The starting design is a nanobody (VHH) of 122 residues that sits against an SCP2 domain-containing protein from a Candidatus Bathyarchaeota archaeon, covering a strand, the loop after it and the neighbouring helices.

Target sequence: MVHIPLIFKLFEDIKSELENRLSLTPNVGGKTTIEFETPYGNIRFSINGGEVNLNVEEEPSVKIFFDSNSFTRMIFGVETIEDLVFENMVRIHTTQYIGRVISMVKALFPRRTWFMSPIDHW

Starting nanobody: QVQLQESGGGLVQPGGSLRLSCSASGSTSNIKEMGWYRQALGKQRELVANISNDGETDYIDSVKGRFTISRDNAKNMVYLQMNSLKPEDTAVYFCNAAAKGPYDSVEYYFYWGQGTQVTVSS

Predicted structure:
């Protein structure tokens, strides 16, 4: 029986949606390997073109450190990576241009739009 | 350690132009990228334009062709030339600097200006 971490299962379940989001906001560049470090475990994935590959072994060029609140808020679209940076709720380690990293992560995890009604807009 | 001071905001008619300036002072030798974010009333903060030390630029789609970011590395200044302004460009514009620590070549620290209001109204 193979034990699969819950965070890996989460990323397996959303992989196709992440790939769809990348296709809607095309970006230049080669392969990027990203690691999210969270209280729920770490997840390493790579982006190459429009493809998302999970559980890669190469060293990440981007690491992002979350607490449970910041990770959950981003994954569910309550806040974007830009919001988290402004609120000082993430740490980012990278050798890449940080603006590109922020744009890429925002493409993967955009803010959800609730409704067009003014009542639901805060 | 890094202080940012914006200038150049104001009231302008649709189709008009403004030039925003931001000066960085303090511990500026580790600044790697500078940029502009904006926040409209009732909306979330969003990246508008970013520029690296190497002169690489990035823009959100809604401002491409109308806004130009530029940088004077010797003076630690960044500029945002905003042409063909539209009412939807109305927001508080924040200068941002992304710097690395003196002993850490990978972790980014983010610094923010106090913001300057841009209002596009007929």
């Amino acid at each position: 029986m193979v034990h699969i971490p819950l965070i890996f299962k989460l990323f397996e379940d959303i992989k196709s949606e992440l790939e769809n989001r990348l296709s809607l906001t095309p970006n230049v560049g080669g392969k990027t390997t990203i690691e999210f470090e969270t209280p729920y475990g770490n997840i390493r994935f790579s982006i190459n073109g429009g493809e998302v590959n999970l559980n890669v072994e190469e060293e990440p060029s981007v690491k992002i450190f979350f607490d449970s609140n910041s990770f959950t808020r981003m994954i569910f679209g309550v806040e974007t990576i830009e919001d988290l940076v402004f609120e000082n709720m993430v740490r980012i380690h990278t050798t890449q241009y940080i603006g590109r990293v922020i744009s890429m992560v925002k493409a993967l995890f955009p803010r959800r739009t609730w409704f067009m009604s003014p009542i639901d807009h805060w | 350690q890094v202080q940012l001071q914006e200038s150049g905001g104001g009231l302008v008619q649709p189709g008009g132009s403004l030039r925003l300036s931001c000066s960085a002072s303090g511990s500026t030798s580790n600044i790697k990228e500078m940029g502009w974010y904006r926040q409209a009333l009732g909306k979330q903060r969003e990246l508008v334009a970013n520029i690296s030390n190497d002169g690489e630029t990035d823009y959100i789609d809604s401002v491409k062709g109308r806004f130009t970011i530029s940088r004077d590395n010797a003076k630690n200044m960044v500029y945002l030339q905003m042409n063909s302004l539209k009412p939807e460009d109305t927001a508080v514009y924040f200068c941002n600097a992304a710097a690395k620590g003196p002993y850490d070549s990978v972790e980014y620290y983010f610094y923010w200006g106090q913001g300057t209001q841009v209002t596009v109204s007929s």

All structures here are computed, and candidates are judged by their predicted interfaces, with no affinity measured. Residues are numbered sequentially along each chain, not by an antibody scheme.

The binder's CDR3 runs alongside the target's strand, backbone to backbone: binder V106 hydrogen-bonds to target T94, and binder Y108 to target I92. Between them, binder E107 forms a salt bridge with target R91 and a hydrogen bond to H93. From CDR1, E33 reaches the backbone of target I98 and G99, while S52 and E56 of CDR2 rest on target Y97. Binder F110 lies against target V85 and I98. The framework takes part too, with Y37, R45, L47 and W112 covering the target helix that carries E82, V85 and F86. This design is the first incumbent, meaning the best so far, on which each candidate is built and against which it is compared.

The candidate E33->W + V106->Q comes out far behind in the prediction. In the incumbent, binder E33 lies against target Y97 and I98 while bonding to the nearby backbone, and binder V106 touches target H93. After the swaps, the nanobody cannot be placed reliably, so there are no new contacts to inspect. A bulky indole cannot accept hydrogen bonds as a carboxylate does, which is a plausible cause, but the glutamine arrives with it and neither can be blamed alone. Both swaps are dropped.

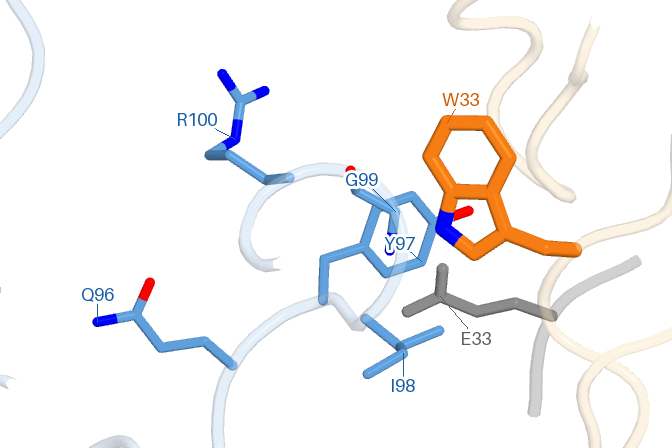
The E33->W swap near target Y97, I98 and G99, with the old side chain in gray, the new one in orange and target residues in blue. The close-ups each come from a single predicted structure, whose polar contacts are dashed; a bond that most other predictions lack is treated as absent in the text.

With V106->L, predicted affinity is higher. Like valine, leucine at this CDR3 position leans on target H93 and keeps the backbone hydrogen bond with T94, so the contacts do not explain the gain. Its longer hydrophobic side chain may simply fit the surface more closely. L106 is carried forward.

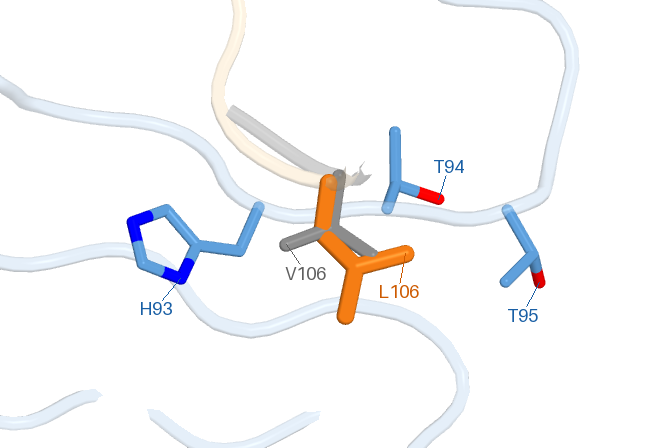
The V106->L swap beside target H93, T94 and T95.

Next comes K100->R + Y108->W, both in CDR3, and this candidate is expected to be a stronger binder than the incumbent. Binder K100 donates a hydrogen bond to the backbone of target T94, whereas the arginine only grazes T94 and T95. Tryptophan at 108 keeps the tyrosine's backbone pairing with target I92 and its packing on T94 and I98, and adds a hydrogen bond to the T94 backbone. Nearby, binder F110 shifts from target I92 to I102, binder W112 leaves V85, and binder D58 gains a salt bridge with the target's own R100.

An indole offers both a broad nonpolar face and an NH donor, which could suit a site with exposed backbone beside an isoleucine. This comparison alone cannot divide the credit, however. Both swaps enter the incumbent.

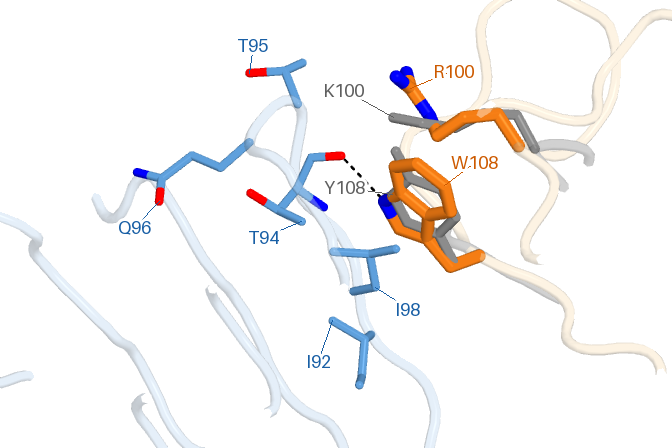
The K100->R + Y108->W swaps with target I92, T94, T95 and I98.

E107->Y gives a much lower predicted affinity. The tyrosine still lies against target R91 and H93, but the glutamate's salt bridge to R91 and hydrogen bond to H93 are gone. The bridge from binder D58 to target R100 also disappears. The likely lesson is that covering this part of the strand is not enough: an arginine and a histidine are better matched by a negatively charged hydrogen-bond acceptor. E107 stays.

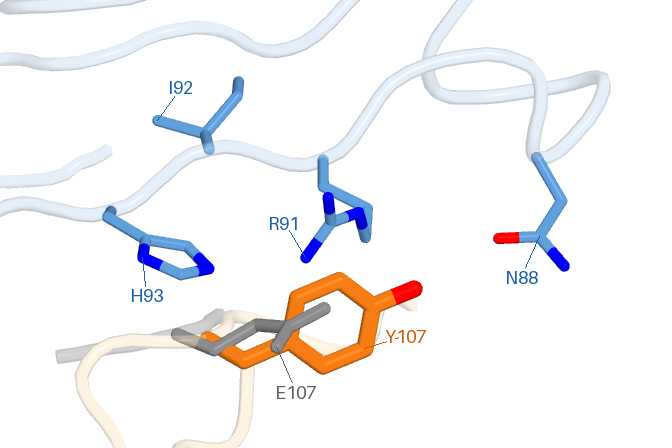
The E107->Y swap facing target R91, I92 and H93.

The candidate carrying W108->F is expected to be a far weaker binder. Phenylalanine preserves the backbone pairing with target I92 and the packing on T94 and I98, but its ring has no donor for the T94 backbone. The surroundings also slip back toward their earlier arrangement: binder F110 returns from target I102 to I92, binder W112 regains V85, and binder D58 loses its salt bridge. Binder R100 now bonds to the T94 backbone, without rescuing the design. The indole's hydrogen bond, its size, or both therefore seem to matter, and the incumbent keeps W108.

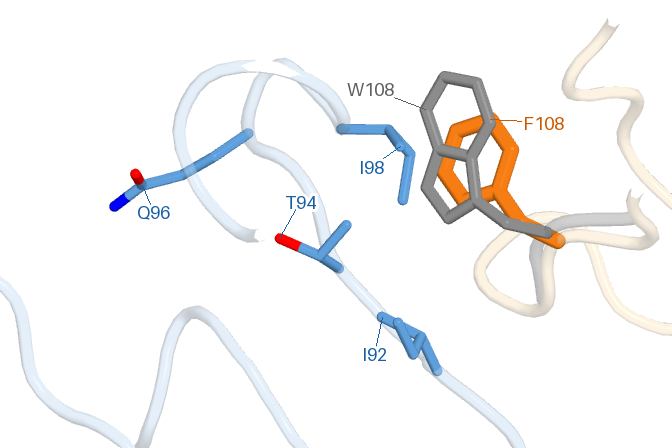
The W108->F swap among target I92, T94, Q96 and I98.

A98->Y + L106->I, another pair in CDR3, comes out behind in the prediction. Binder A98 hardly reaches target I98, whereas the tyrosine packs against T94 and I98 and hydrogen-bonds to the backbone of I92 and T94. Binder K32, L47 and E56 pick up contacts as well. Yet the strand pairing comes apart: binder I106 only brushes target H93 and lacks the backbone bond with T94, and binder W108 loses its backbone bond with I92. Binder E33 also lets go of the G99 backbone.

One reading is that the tyrosine competes for backbone groups that CDR3 already uses, though the isoleucine cannot be cleared by this candidate. Neither swap is kept.

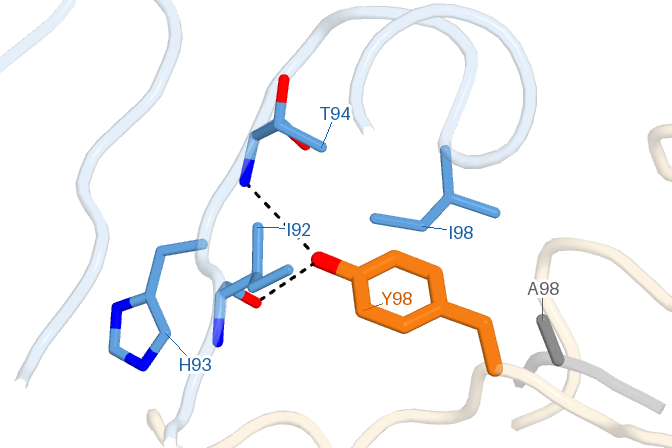
The A98->Y swap next to target I92, H93, T94 and I98.

For N50->L in CDR2, predicted affinity is far lower. Asparagine makes only glancing contact with target G99, and leucine settles against it. Binder W108 gains packing on target I92, but binder E56 comes off Y97 and binder D58 loses its bridge to target R100. A branched, nonpolar side chain here may push its CDR2 neighbours out of place, so that closer contact at one position costs more elsewhere. The incumbent is unchanged.

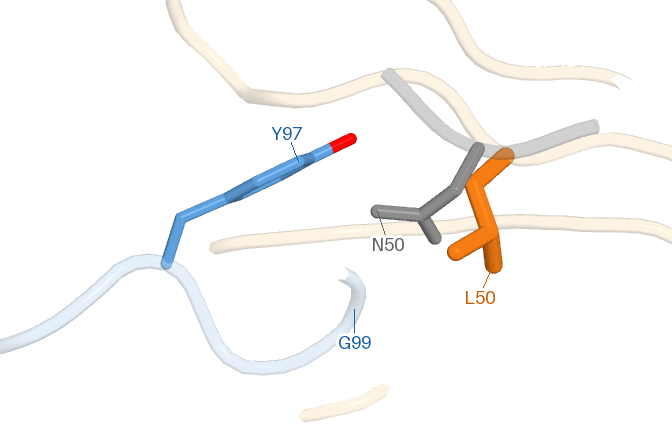
The N50->L swap with target Y97 and G99.

D58->V, also in CDR2, comes out ahead in the prediction. Aspartate lies against target R100 and forms a salt bridge with it. Valine gives up the charge pairing but packs against both G99 and R100, while in the framework L47 gains packing on target E82 and W112 on V85. An exposed salt bridge often yields little, because both charges must shed water to form it, and a compact nonpolar group may do better against a glycine and the aliphatic stem of an arginine. This also cautions against blaming the earlier setbacks on the loss of that bridge alone. V58 joins the incumbent.

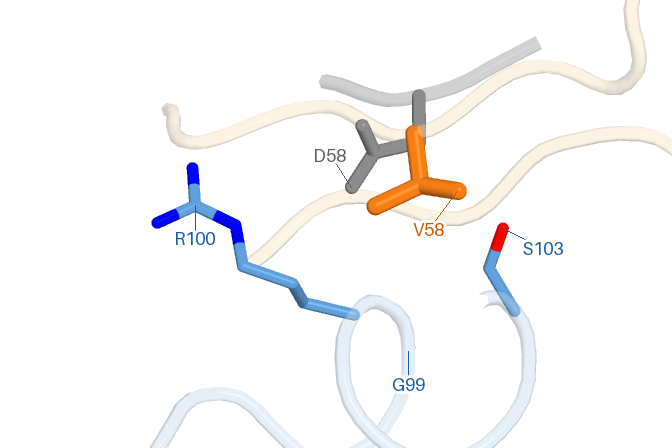
The D58->V swap near target G99, R100 and S103.

R100->K restores the binder's original lysine and leaves predicted affinity about the same. Where arginine skims target T94 and T95, lysine recovers its hydrogen bond to the T94 backbone, to no evident benefit. Since undoing the arginine makes so little difference, the earlier gain from K100->R + Y108->W probably belongs to the tryptophan. The incumbent retains R100.

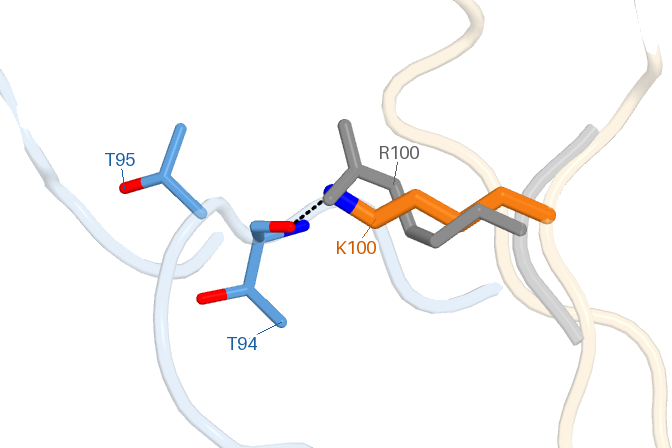
The binder's R100->K swap beside target T94 and T95.

With E33->D in CDR1, the design is expected to be a much weaker binder. Aspartate has the same charge, still touches target Y97 and I98, and still bonds to the G99 backbone, but the hydrogen bond to the I98 backbone is lost. Although binder W108 gains contact with target I92, binder L47, N50 and V58 lose their packing on target E82, G99 and R100, respectively.

Target I98 and G99 begin a helix, where backbone NH groups are typically free to meet a carboxylate. Aspartate is one methylene shorter than glutamate and apparently cannot cap this helix end without disturbing the wider fit. E33 remains.

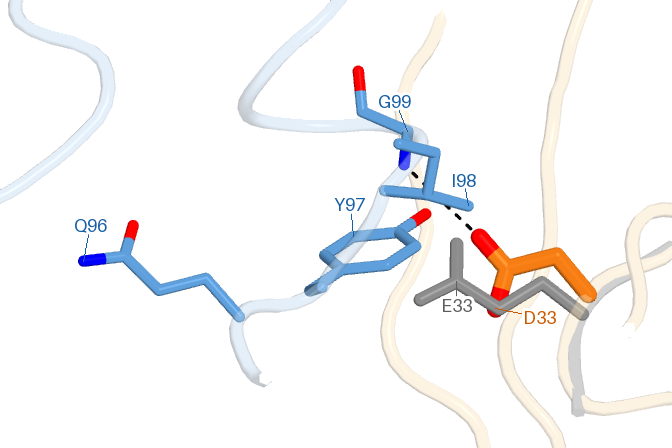
The E33->D swap at target Y97, I98 and G99.

L106->I on its own comes out level with the incumbent in the prediction. Isoleucine keeps the contact with target H93 and the backbone bond with T94, and spreads onto T94 and T95. It is thus compatible with the strand pairing, which points to the tyrosine as the likely source of trouble in A98->Y + L106->I. The added packing brings no clear advantage, so L106 is kept.

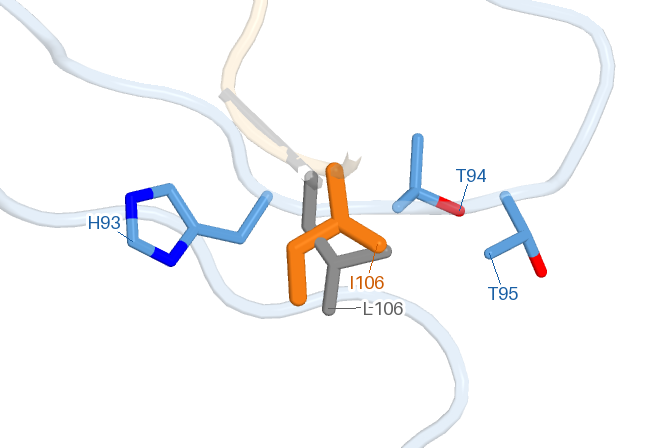
The L106->I swap alongside target H93, T94 and T95.

Predicted affinity is essentially unchanged by G101->A. Neither glycine nor alanine at this CDR3 position makes lasting contact with the target, and the loop seems to accommodate the added methyl group. The incumbent stands, with G101.

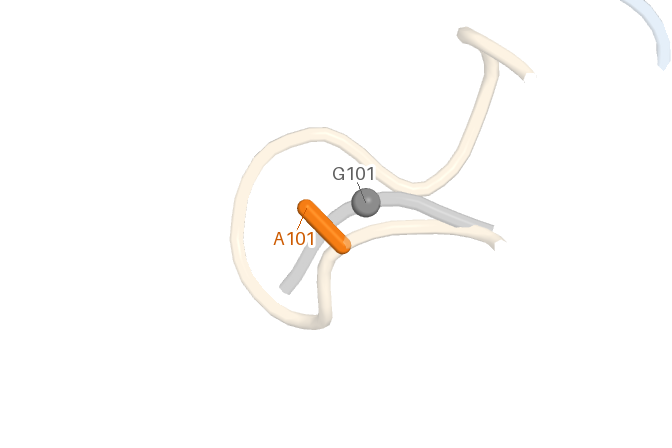
The G101->A swap, with no target residue close enough to be drawn.

F110->M yields a lower predicted affinity. The phenylalanine, late in CDR3, spans a hydrophobic patch made of target V85, I98 and I102, while methionine reaches only V85. Both side chains are nonpolar, so the difference probably lies in shape: a broad, rigid ring can bridge the neighbouring helices in a way that a slim, flexible chain does not. F110 is retained.

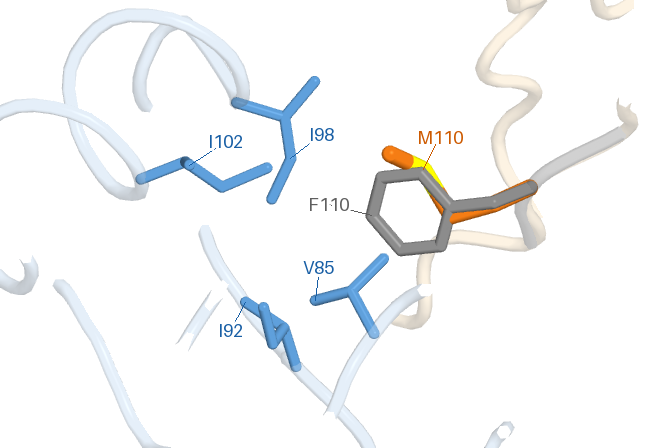
The F110->M swap among target V85, I92, I98 and I102.

The pair S52->M + E107->Y falls far behind in the prediction. In CDR2, methionine rests on target Y97 as serine does. Tyrosine at 107 touches only target H93, without the glutamate's hydrogen bond to it or the salt bridge to R91. Binder D54 also loses contact with target Y97, and binder V58 with target R100. Because E107->Y alone is very costly in an earlier incumbent, it could account for this result, and the effect of the methionine is left unknown. Both swaps are discarded.

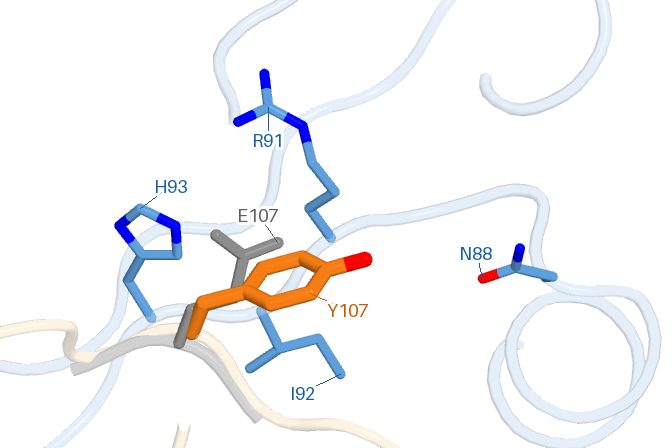
The E107->Y swap with target N88, R91, I92 and H93.

The candidate L106->Y is expected to bind about as strongly as the incumbent. Tyrosine trades the leucine's packing on target H93 for packing on T94 and T95, and the backbone bond with T94 persists. Leucine, isoleucine and tyrosine thus fare alike, suggesting that this position accepts several shapes as long as its backbone stays paired. The incumbent keeps L106.

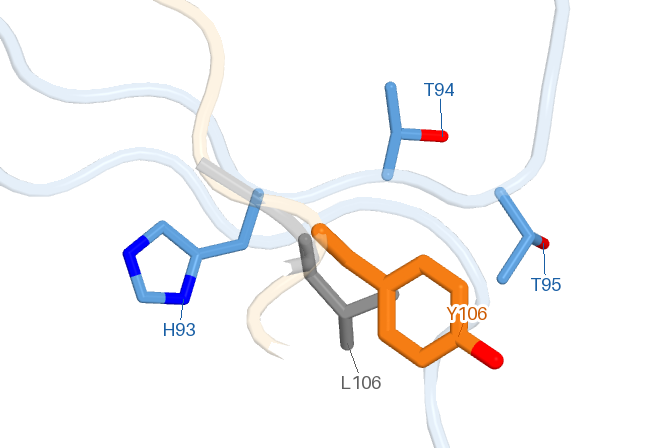
The L106->Y swap next to target H93, T94 and T95.

The best design overall is the starting nanobody with D58->V + K100->R + V106->L + Y108->W. Its predicted affinity is far higher than that of the start, and its interface is modelled with confidence.

Final nanobody: QVQLQESGGGLVQPGGSLRLSCSASGSTSNIKEMGWYRQALGKQRELVANISNDGETVYIDSVKGRFTISRDNAKNMVYLQMNSLKPEDTAVYFCNAAARGPYDSLEWYFYWGQGTQVTVSS

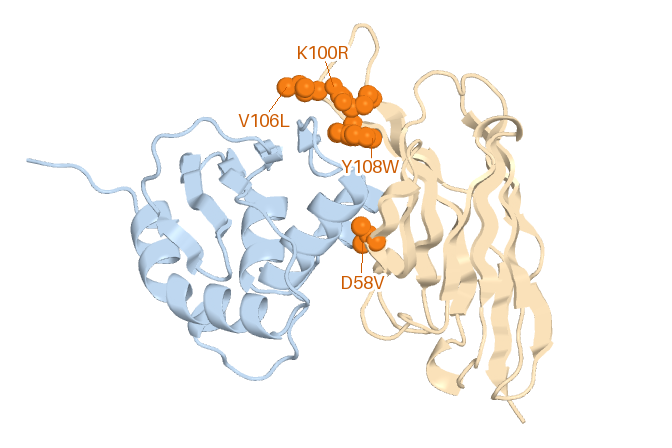
The whole final complex, with the target in pale blue, the binder in pale orange and the side chains that differ from the start as orange spheres.

Against this target, the predictions favor a binder whose CDR3 pairs its backbone with target I92 and T94, supported by a few closely matched side chains. Binder position 107 calls for a carboxylate facing target R91 and H93. Position 108 does best with tryptophan, which both covers target I98 and bonds to the T94 backbone, and position 110 with an aromatic ring across target V85, I98 and I102. At binder position 33, the full reach of glutamate is preferred for the helix end at target I98 and G99. Around this core, the predictions favor a small nonpolar residue at binder 58 and a largely hydrophobic one bigger than valine at 106, with the framework lying over target E82, V85 and F86. Binder 100 and 101 tolerate the conservative swaps tried.

The predictions argue against shortening the binder's E33, replacing the charge of E107 with an aromatic ring, trimming W108 or F110, and placing leucine at 50 or, probably, a large ring at 98. A new contact appears to be worth having only if it leaves the strand pairing and these anchors in place.